The target is a DNA mismatch repair protein from Agromyces, or possibly one domain of it.

Target sequence: MHASVLARPREEFPAEVRGLRLVAAAPDVWRVTARDGAVLGHIDRTIVDGSPRYRARRRSPGRTTLVELGEFWNGRDAVDVFR

Starting antibody Fv, numbered sequentially along each chain (H: marks heavy, L: light, and target residues have no prefix): VH: EVKLVESGGGLVQPGGSLTLSCATSGFTFSSYSMYWVRQTPEKRLEWVAYINDNGLLKYYSDAVKGRFTISRDNAKNTLFLQMSRLKSEDTAVYYCARLKYPALGYWGQGTSVTVSS VL: DVVMTQTPLSLPVSLGDQASISCRSSQSVLMSDGNNYLHWYLQKPGQSPKLLIYKASNRLSGVPDRFSGSGSGTDFTLKISRVEAEDLGVYFCSQQVRIYSATFGGGTKLEIK

Structure prediction before any mutation:
Amino acid sequence: MHASVLARPREEFPAEVRGLRLVAAAPDVWRVTARDGAVLGHIDRTIVDGSPRYRARRRSPGRTTLVELGEFWNGRDAVDVFR
Amino acid sequence: EVKLVESGGGLVQPGGSLTLSCATSGFTFSSYSMYWVRQTPEKRLEWVAYINDNGLLKYYSDAVKGRFTISRDNAKNTLFLQMSRLKSEDTAVYYCARLKYPALGYWGQGTSVTVSS
Amino acid sequence: DVVMTQTPLSLPVSLGDQASISCRSSQSVLMSDGNNYLHWYLQKPGQSPKLLIYKASNRLSGVPDRFSGSGSGTDFTLKISRVEAEDLGVYFCSQQVRIYSATFGGGTKLEIK
Repeated sequence: MHASVLARPREEFPAEVRGLRLVAAAPDVWRVTARDGAVLGHIDRTIVDGSPRYRARRRSPGRTTLVELGEFWNGRDAVDVFR
Repeated sequence: EVKLVESGGGLVQPGGSLTLSCATSGFTFSSYSMYWVRQTPEKRLEWVAYINDNGLLKYYSDAVKGRFTISRDNAKNTLFLQMSRLKSEDTAVYYCARLKYPALGYWGQGTSVTVSS
Repeated sequence: DVVMTQTPLSLPVSLGDQASISCRSSQSVLMSDGNNYLHWYLQKPGQSPKLLIYKASNRLSGVPDRFSGSGSGTDFTLKISRVEAEDLGVYFCSQQVRIYSATFGGGTKLEIK
């Protein structure tokens, strides 16, 4: 996604939430980065039987498995897990 | 039709252990987070534990943290609550529950646990 | 923890009366998505709780329109416009601002005078 030059509004999340940046990585998936560019983890949104939920996850150091950090009704709470 | 059926309750002495089961049907169990909620003899409702769909994320109320373990077997469509170091204040009817967004819209009939000497 | 306080604890009525039950939360249950994560349940004797109203004011399918919920933030009300015998039991309000947990009010017993 390279539309930042077009100044599109942030539809899913604010540009920055307490020093964290959210970057769309795929449909319903956002990468969470620190101000210095370090990737802290990902948030994904899923719908199960009409129920939205946001899941915050990160990669374990030195492994490919993901660590579940939490599940939330809204994206703001999911982002806050990374602070 | 969503069905949740708890079992495994009974009379236990303080300090004892007990495992509750919740058999589920009528929905894709492996796609849903599940809950245990209990109702005390005074009729207060208290959330006990939560487990997400893949079983890797678990949360407990402060009252049971360190003593109870929630788990699930997605191949058998069954939710569990392992209870240890039981206290008199754990006496309650225990319900398993599933979300009906954004609330607990599906509850079992409950199974009674009594902790008494 | 979000503490839920219901009043009254007991509400005696005659059939056909209007009933009103109050629920207050110690913290706002209005979340950033604009929804109040406040729900109402009815528990009849010998039964498990049954969801009636979700997100403060939305009736679950099959719940009669004589039930209405209102309020926002910390103060909420459940009204029953004409109480019928099937409405008797204990009403609980509940918050679920986090997907994984809930706290419940102490209950209001709706009973015949």

All structures and binding effects here come from computation rather than measurement.

In the first trial, the model suggests that valine in place of L:Leu30, with asparagine in place of L:Met31, leaves affinity higher than before. In CDR-L1, the methionine only grazes Asn74 and Asp77, whereas asparagine hydrogen bonds to both, and neighboring L:Ser32 gains a bond to Asp77. An amide probably suits this polar patch better, since position 30 makes no lasting contact either way. Both substitutions carry forward.

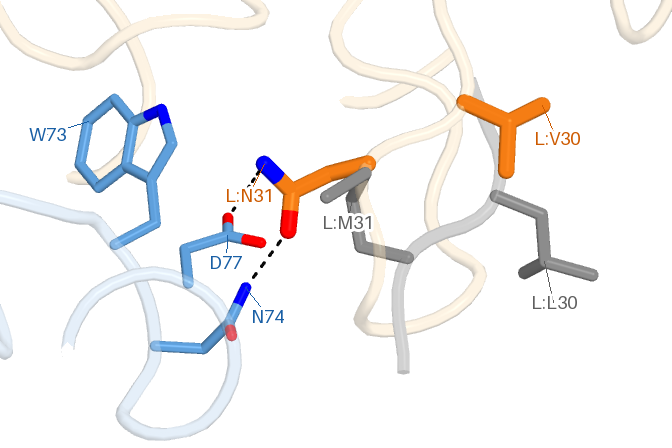
Asparagine at L:31 and valine at L:30 near Trp73, Asn74 and Asp77, with old side chains gray, new ones orange and target residues blue. Throughout, dashed lines are the polar contacts of just the one model drawn; the discussion ignores those that don't recur across predictions.

Next come aspartate in place of H:Tyr101 and phenylalanine in place of L:Ile99. The predicted outcome is a steep decline in binding. In CDR-H3, the tyrosine rests against Ser51, Pro52 and Trp73, while the CDR-L3 isoleucine touches Arg53, Glu71, Phe72 and Trp73. The variant cannot be placed reliably on the target, so no new contacts explain the loss, and the pair is dropped.

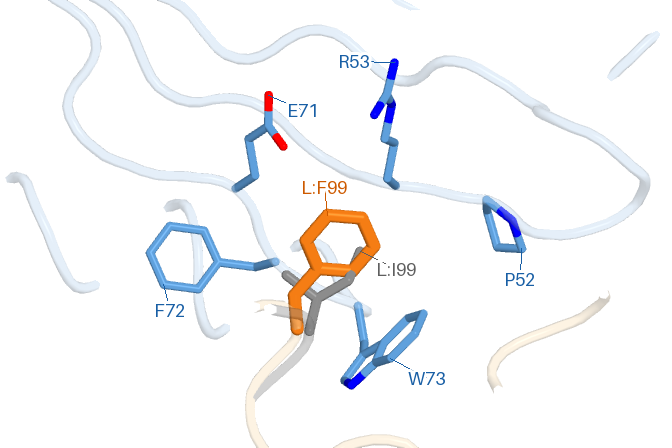
Phenylalanine at L:99 with Pro52, Arg53, Glu71, Phe72 and Trp73.

The mutant with asparagine in place of H:Tyr32 and phenylalanine in place of L:Ile99 should bind less avidly than the best design so far. Phenylalanine keeps the isoleucine's partners, but the shorter asparagine in CDR-H1 hardly reaches Val48, and H:Tyr101 slips off Pro52. Lost packing may outweigh a new hydrogen bond from H:Ser33 to Glu71. Neither substitution is kept.

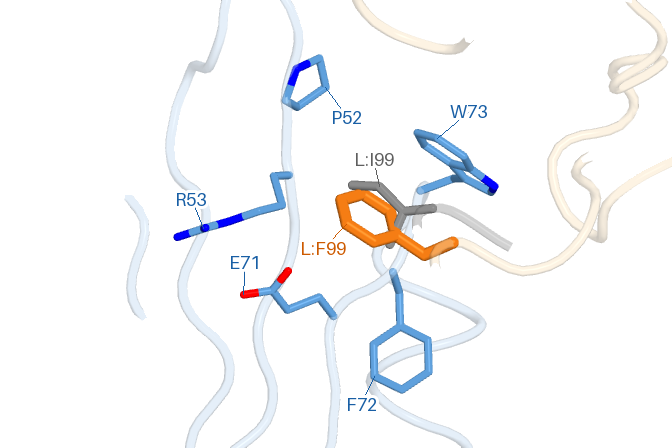
Phenylalanine at L:99 beside Arg53 and the stretch from Glu71 to Trp73.

With aspartate in place of H:Tyr101, glutamine in place of H:Pro102, phenylalanine in place of L:Ile99 and histidine in place of L:Tyr100, predicted binding is enhanced. H:Asp101 trades the tyrosine's packing for backbone hydrogen bonds with Asp49 and Ser51. Where proline touched only Trp73, glutamine also meets Ser51 and Pro52, with a backbone hydrogen bond to Ser51, and H:Lys100 gains a salt bridge to Asp49. L:Phe99 keeps the same neighbors, and L:His100 has no steady partner.

This set includes the pair that fared so poorly in the second trial. Removing proline plausibly lets CDR-H3 settle differently, though the histidine could also contribute. All four carry forward.

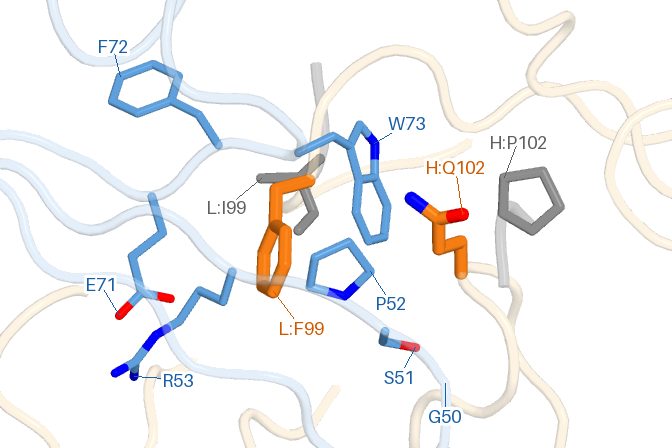
Phenylalanine at L:99 and glutamine at H:102 near Ser51, Pro52, Arg53 and Trp73.

For the variant with proline in place of H:Gln102 and isoleucine in place of L:Phe99, modelled affinity declines. These reversions give up contact with Ser51 and Pro52 at H:102 and with Phe72 at L:99. Arg53 also switches its salt bridge from H:Asp53 to H:Asp101. Glutamine and phenylalanine stay, though their separate contributions are unresolved.

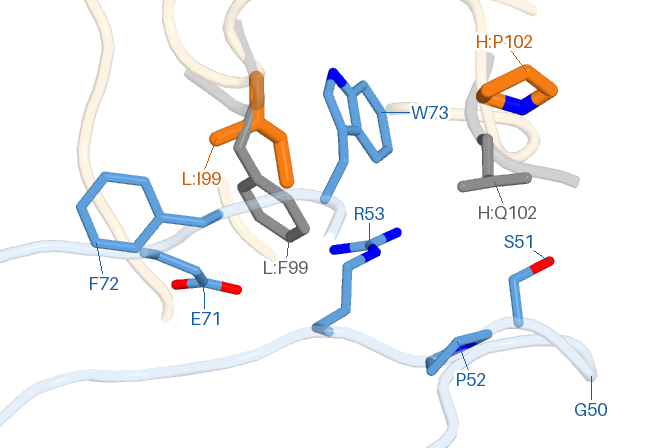
Isoleucine at L:99 and proline at H:102 near Ser51, Pro52, Phe72 and Trp73.

The model suggests that glutamate in place of H:Asp101, with glycine in place of L:Ser32, leaves affinity lower. Glutamate keeps the charge but loses the backbone bonds to Asp49 and Ser51, perhaps because it is too long for this spot. Glycine, lacking a hydroxyl, gives up the serine's bonds to Asn74 and Asp77. Either loss could matter, and both substitutions are discarded.

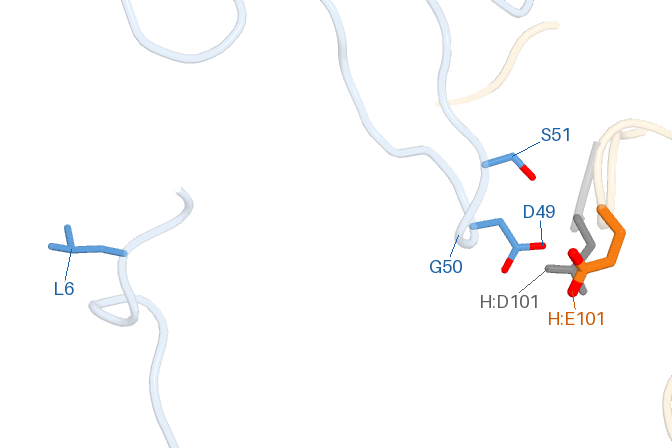
Glutamate at H:101 beside Asp49, Gly50 and Ser51.

The next trial puts valine in place of H:Leu56 and isoleucine in place of L:Val97. The predicted outcome is essentially no change. In CDR-H2, valine leans on Glu68 as leucine does, and L:97 keeps its backbone hydrogen bond to Trp73. Both positions seem to tolerate a similar aliphatic side chain, and the best design so far stands.

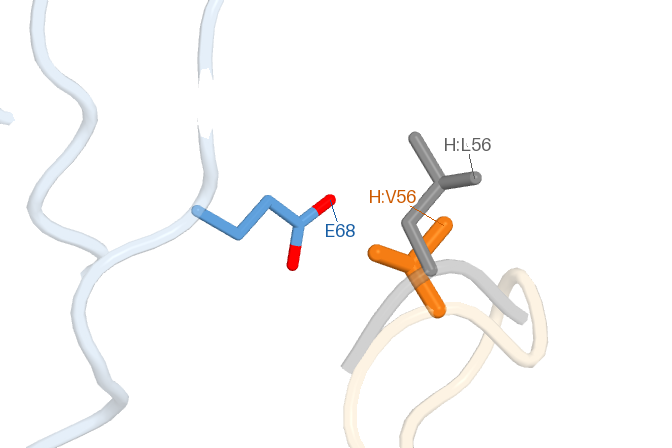
Valine at H:56 next to Glu68.

A mutant with lysine in place of H:Arg98, tyrosine in place of H:Leu99, glycine in place of L:Ser32 and leucine in place of L:Tyr37 should bind less avidly. Lysine preserves the salt bridge to Asp49, and leucine still touches Trp73. The bulkier tyrosine keeps Trp73 but exchanges Ser51 for Val48, glycine again forfeits the serine's hydrogen bonds, and H:Asn52 and H:Leu57 lose Glu71. No single cause stands out, and the set is dropped.

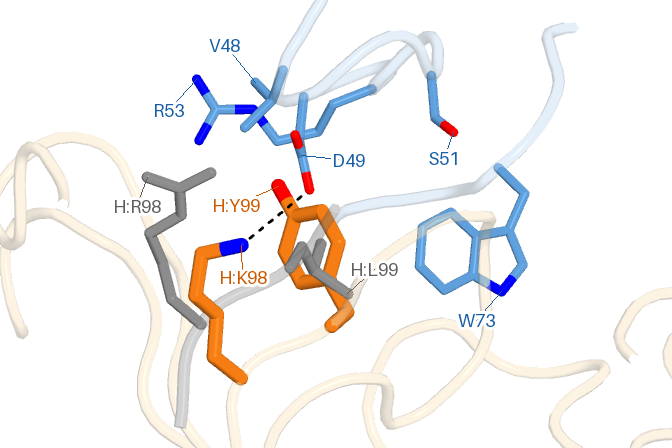
Tyrosine at H:99 and lysine at H:98 with Val48, Asp49, Ser51 and Trp73.

With histidine in place of H:Ser33, proline in place of H:Gln102, glycine in place of L:Asn31 and isoleucine in place of L:Phe99, predicted binding is diminished. Histidine keeps a hydrogen bond to Glu71 and reaches Arg53, but glycine loses Asn74 and Asp77, and the two reversions shed the same contacts as before. Those losses could mask any benefit from histidine. None is kept.

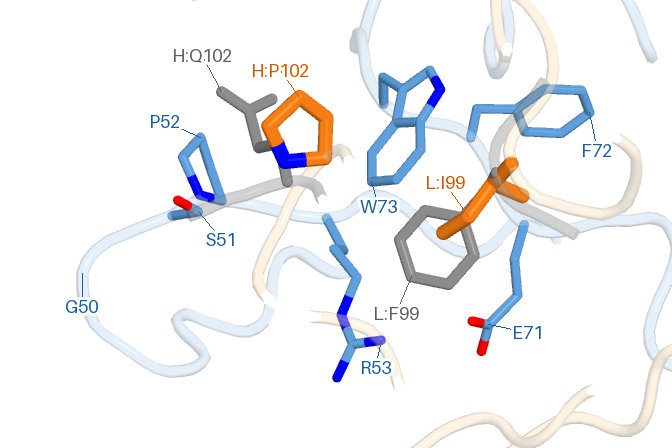
Isoleucine at L:99 and proline at H:102 with Ser51, Pro52, Arg53 and Phe72.

For the variant with aspartate in place of H:Tyr106 and asparagine in place of framework residue L:Tyr54, computed affinity declines. The heavy-chain tyrosine only brushes Asp49, and neither replacement holds a target contact. Yet Asp49 loses its salt bridge with H:Lys100 and its backbone bond with H:Asp101, hinting that one or both tyrosines support CDR-H3 indirectly. Both stay.

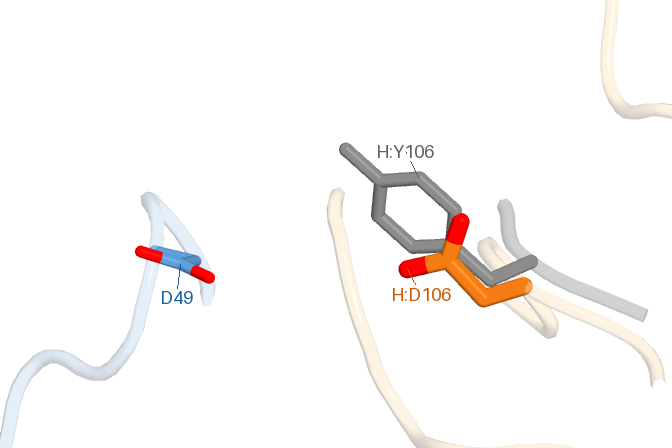
Aspartate at H:106 with the target's Asp49.

The model suggests that glycine in place of H:Asp101, with glutamate in place of H:Gln102, leaves affinity about where it was. Glycine still makes a backbone bond to Asp49, and glutamate bonds to Ser51 and lies against Trp73, although the H:Lys100 salt bridge goes. In this pairing the aspartate side chain looks dispensable, so the main chain may be what counts at H:101. The pair is not adopted.

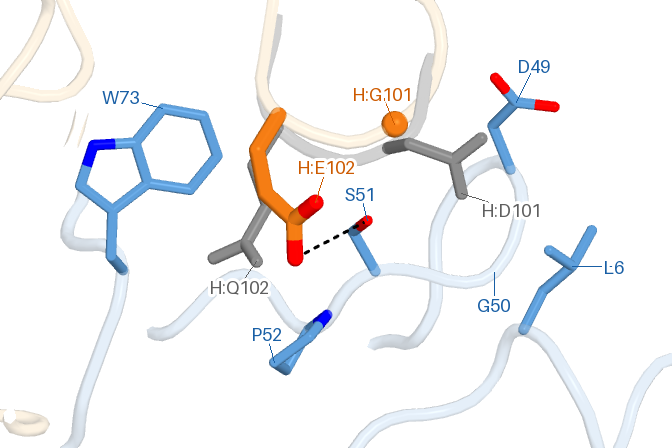
Glutamate at H:102 and glycine at H:101 near Asp49, Ser51 and Trp73.

Now come phenylalanine in place of H:Asp53 and leucine in place of L:Phe99. The predicted outcome is a sharp drop in binding. The new CDR-H2 ring rests on Arg55 and removes a negative charge near Glu71, but sacrifices the salt bridge to Arg53. Leucine also loses Arg53, and H:Asn52 lets go of Glu71. Loosening the hold on that arginine from both chains is a likely cause, and the pair is rejected.

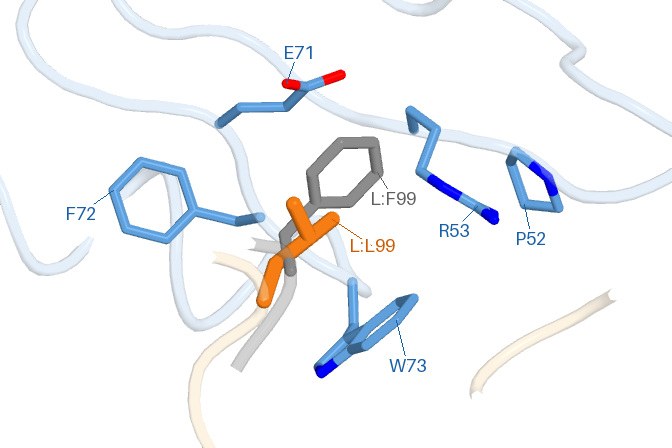
Leucine at L:99 with Arg53, Glu71, Phe72 and Trp73.

The mutant with aspartate in place of H:Ser31, tyrosine in place of H:Asp101, leucine in place of L:Asn31 and isoleucine in place of L:Arg98 should bind less avidly. Tyrosine loses the backbone bonds at H:101, and leucine trades hydrogen bonds to Asn74 and Asp77 for contact with Trp73. The other two positions hardly touch the target, so the lost polar contacts seem the likelier explanation. The set is dropped.

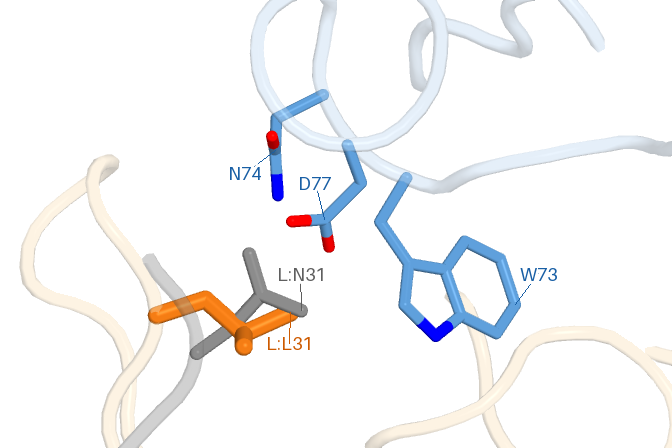
Leucine at L:31 near Trp73, Asn74 and Asp77.

With asparagine in place of H:Tyr32 and methionine in place of H:Ser33, predicted binding is enhanced. Asparagine gives up the tyrosine's packing against Val48 and Asp49, while methionine exchanges a hydrogen bond to Glu71 for contact with Arg53. H:Asn52 regains a bond to Glu68, and L:Asn31 loses its bond to Asp77. Methionine's long, flexible side chain may suit the arginine's hydrocarbon stem, but it is not tested alone. Both carry forward.

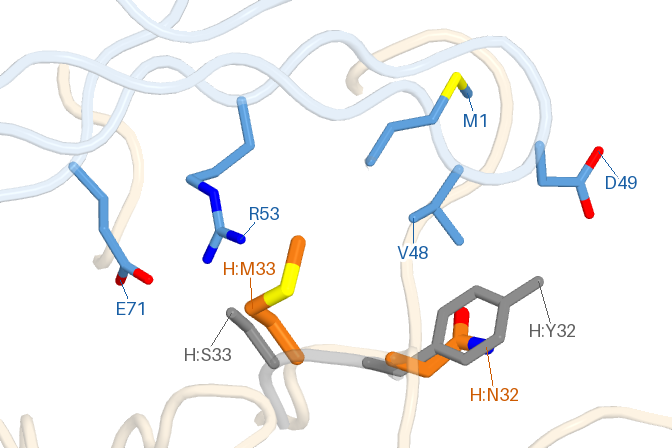
Asparagine at H:32 and methionine at H:33 near Val48, Asp49, Arg53 and Glu71.

For the variant with glutamine in place of H:Lys100 and methionine in place of L:Tyr37, modelled affinity holds roughly steady. Glutamine stays against Asp49 without the salt bridge, perhaps affordable because H:Arg98 still pairs with that aspartate. Methionine takes over the tyrosine's contact with Trp73. The best design so far is unchanged.

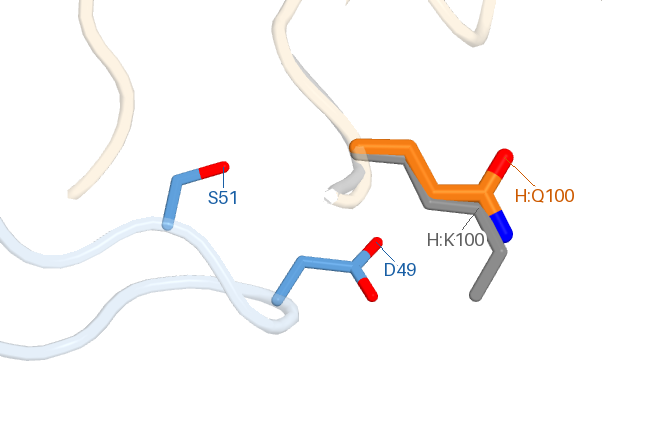
Glutamine at H:100 near Asp49 and Ser51.

The model suggests that methionine in place of H:Ser31, with glutamate in place of L:Asn31, leaves affinity far lower. Methionine finds no steady partner where serine grazed Val48. Glutamate loses the hydrogen bond to Asn74 and brings a negative charge close to Asp77, while H:Asp101 ends up near the similarly charged Asp49. Repulsion is a plausible cause, and neither substitution is kept.

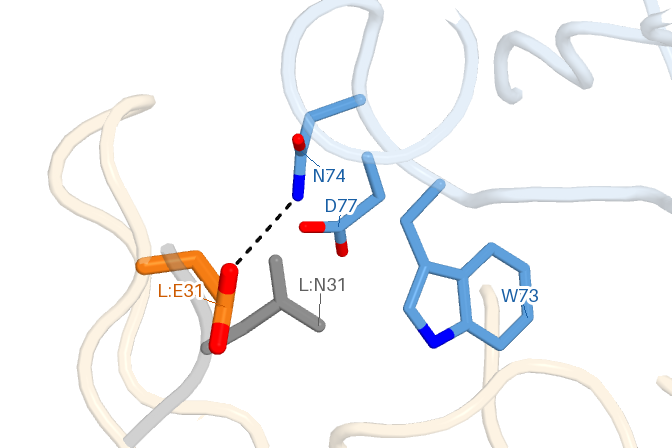
Glutamate at L:31 near Trp73, Asn74 and Asp77.

The best design overall comes from the fourteenth trial and is predicted to bind far better than the starting antibody, with a confidently modelled interface: VH: EVKLVESGGGLVQPGGSLTLSCATSGFTFSSNMMYWVRQTPEKRLEWVAYINDNGLLKYYSDAVKGRFTISRDNAKNTLFLQMSRLKSEDTAVYYCARLKDQALGYWGQGTSVTVSS VL: DVVMTQTPLSLPVSLGDQASISCRSSQSVVNSDGNNYLHWYLQKPGQSPKLLIYKASNRLSGVPDRFSGSGSGTDFTLKISRVEAEDLGVYFCSQQVRFHSATFGGGTKLEIK

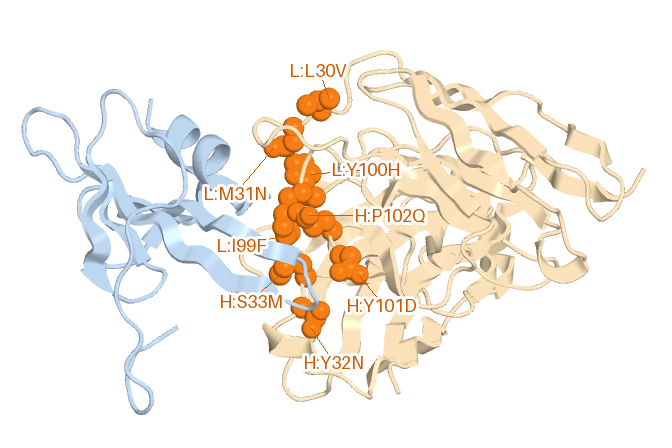
The final complex, with the target pale blue, the binder pale orange and side chains that differ from the start as orange spheres.

Against this target, the predictions favor surrounding Trp73 with H:Leu99, H:Gln102, L:Tyr37, L:Gln96 and L:Phe99, whose ring also reaches Arg53, Glu71 and Phe72. Along Asp49 to Pro52, they favor a positive residue at H:98, a compact one at H:101 that allows backbone hydrogen bonds, and glutamine or glutamate at H:102. Arg53 is best met by aspartate at H:53 and methionine at H:33. Glu68 and Glu71 take hydrogen bond donors at H:50, H:52 and H:54, with aliphatic support at H:56 and H:57, while Asn74 and Asp77 suit small, neutral, polar residues at L:31 and L:32.

Although the substitutions were tested only in combination, the predictions argue against a negative charge at L:31, glycine at L:31 or L:32, losing the H:Asp53 salt bridge, returning proline to H:102, and removing the tyrosines at H:106 and L:54 together.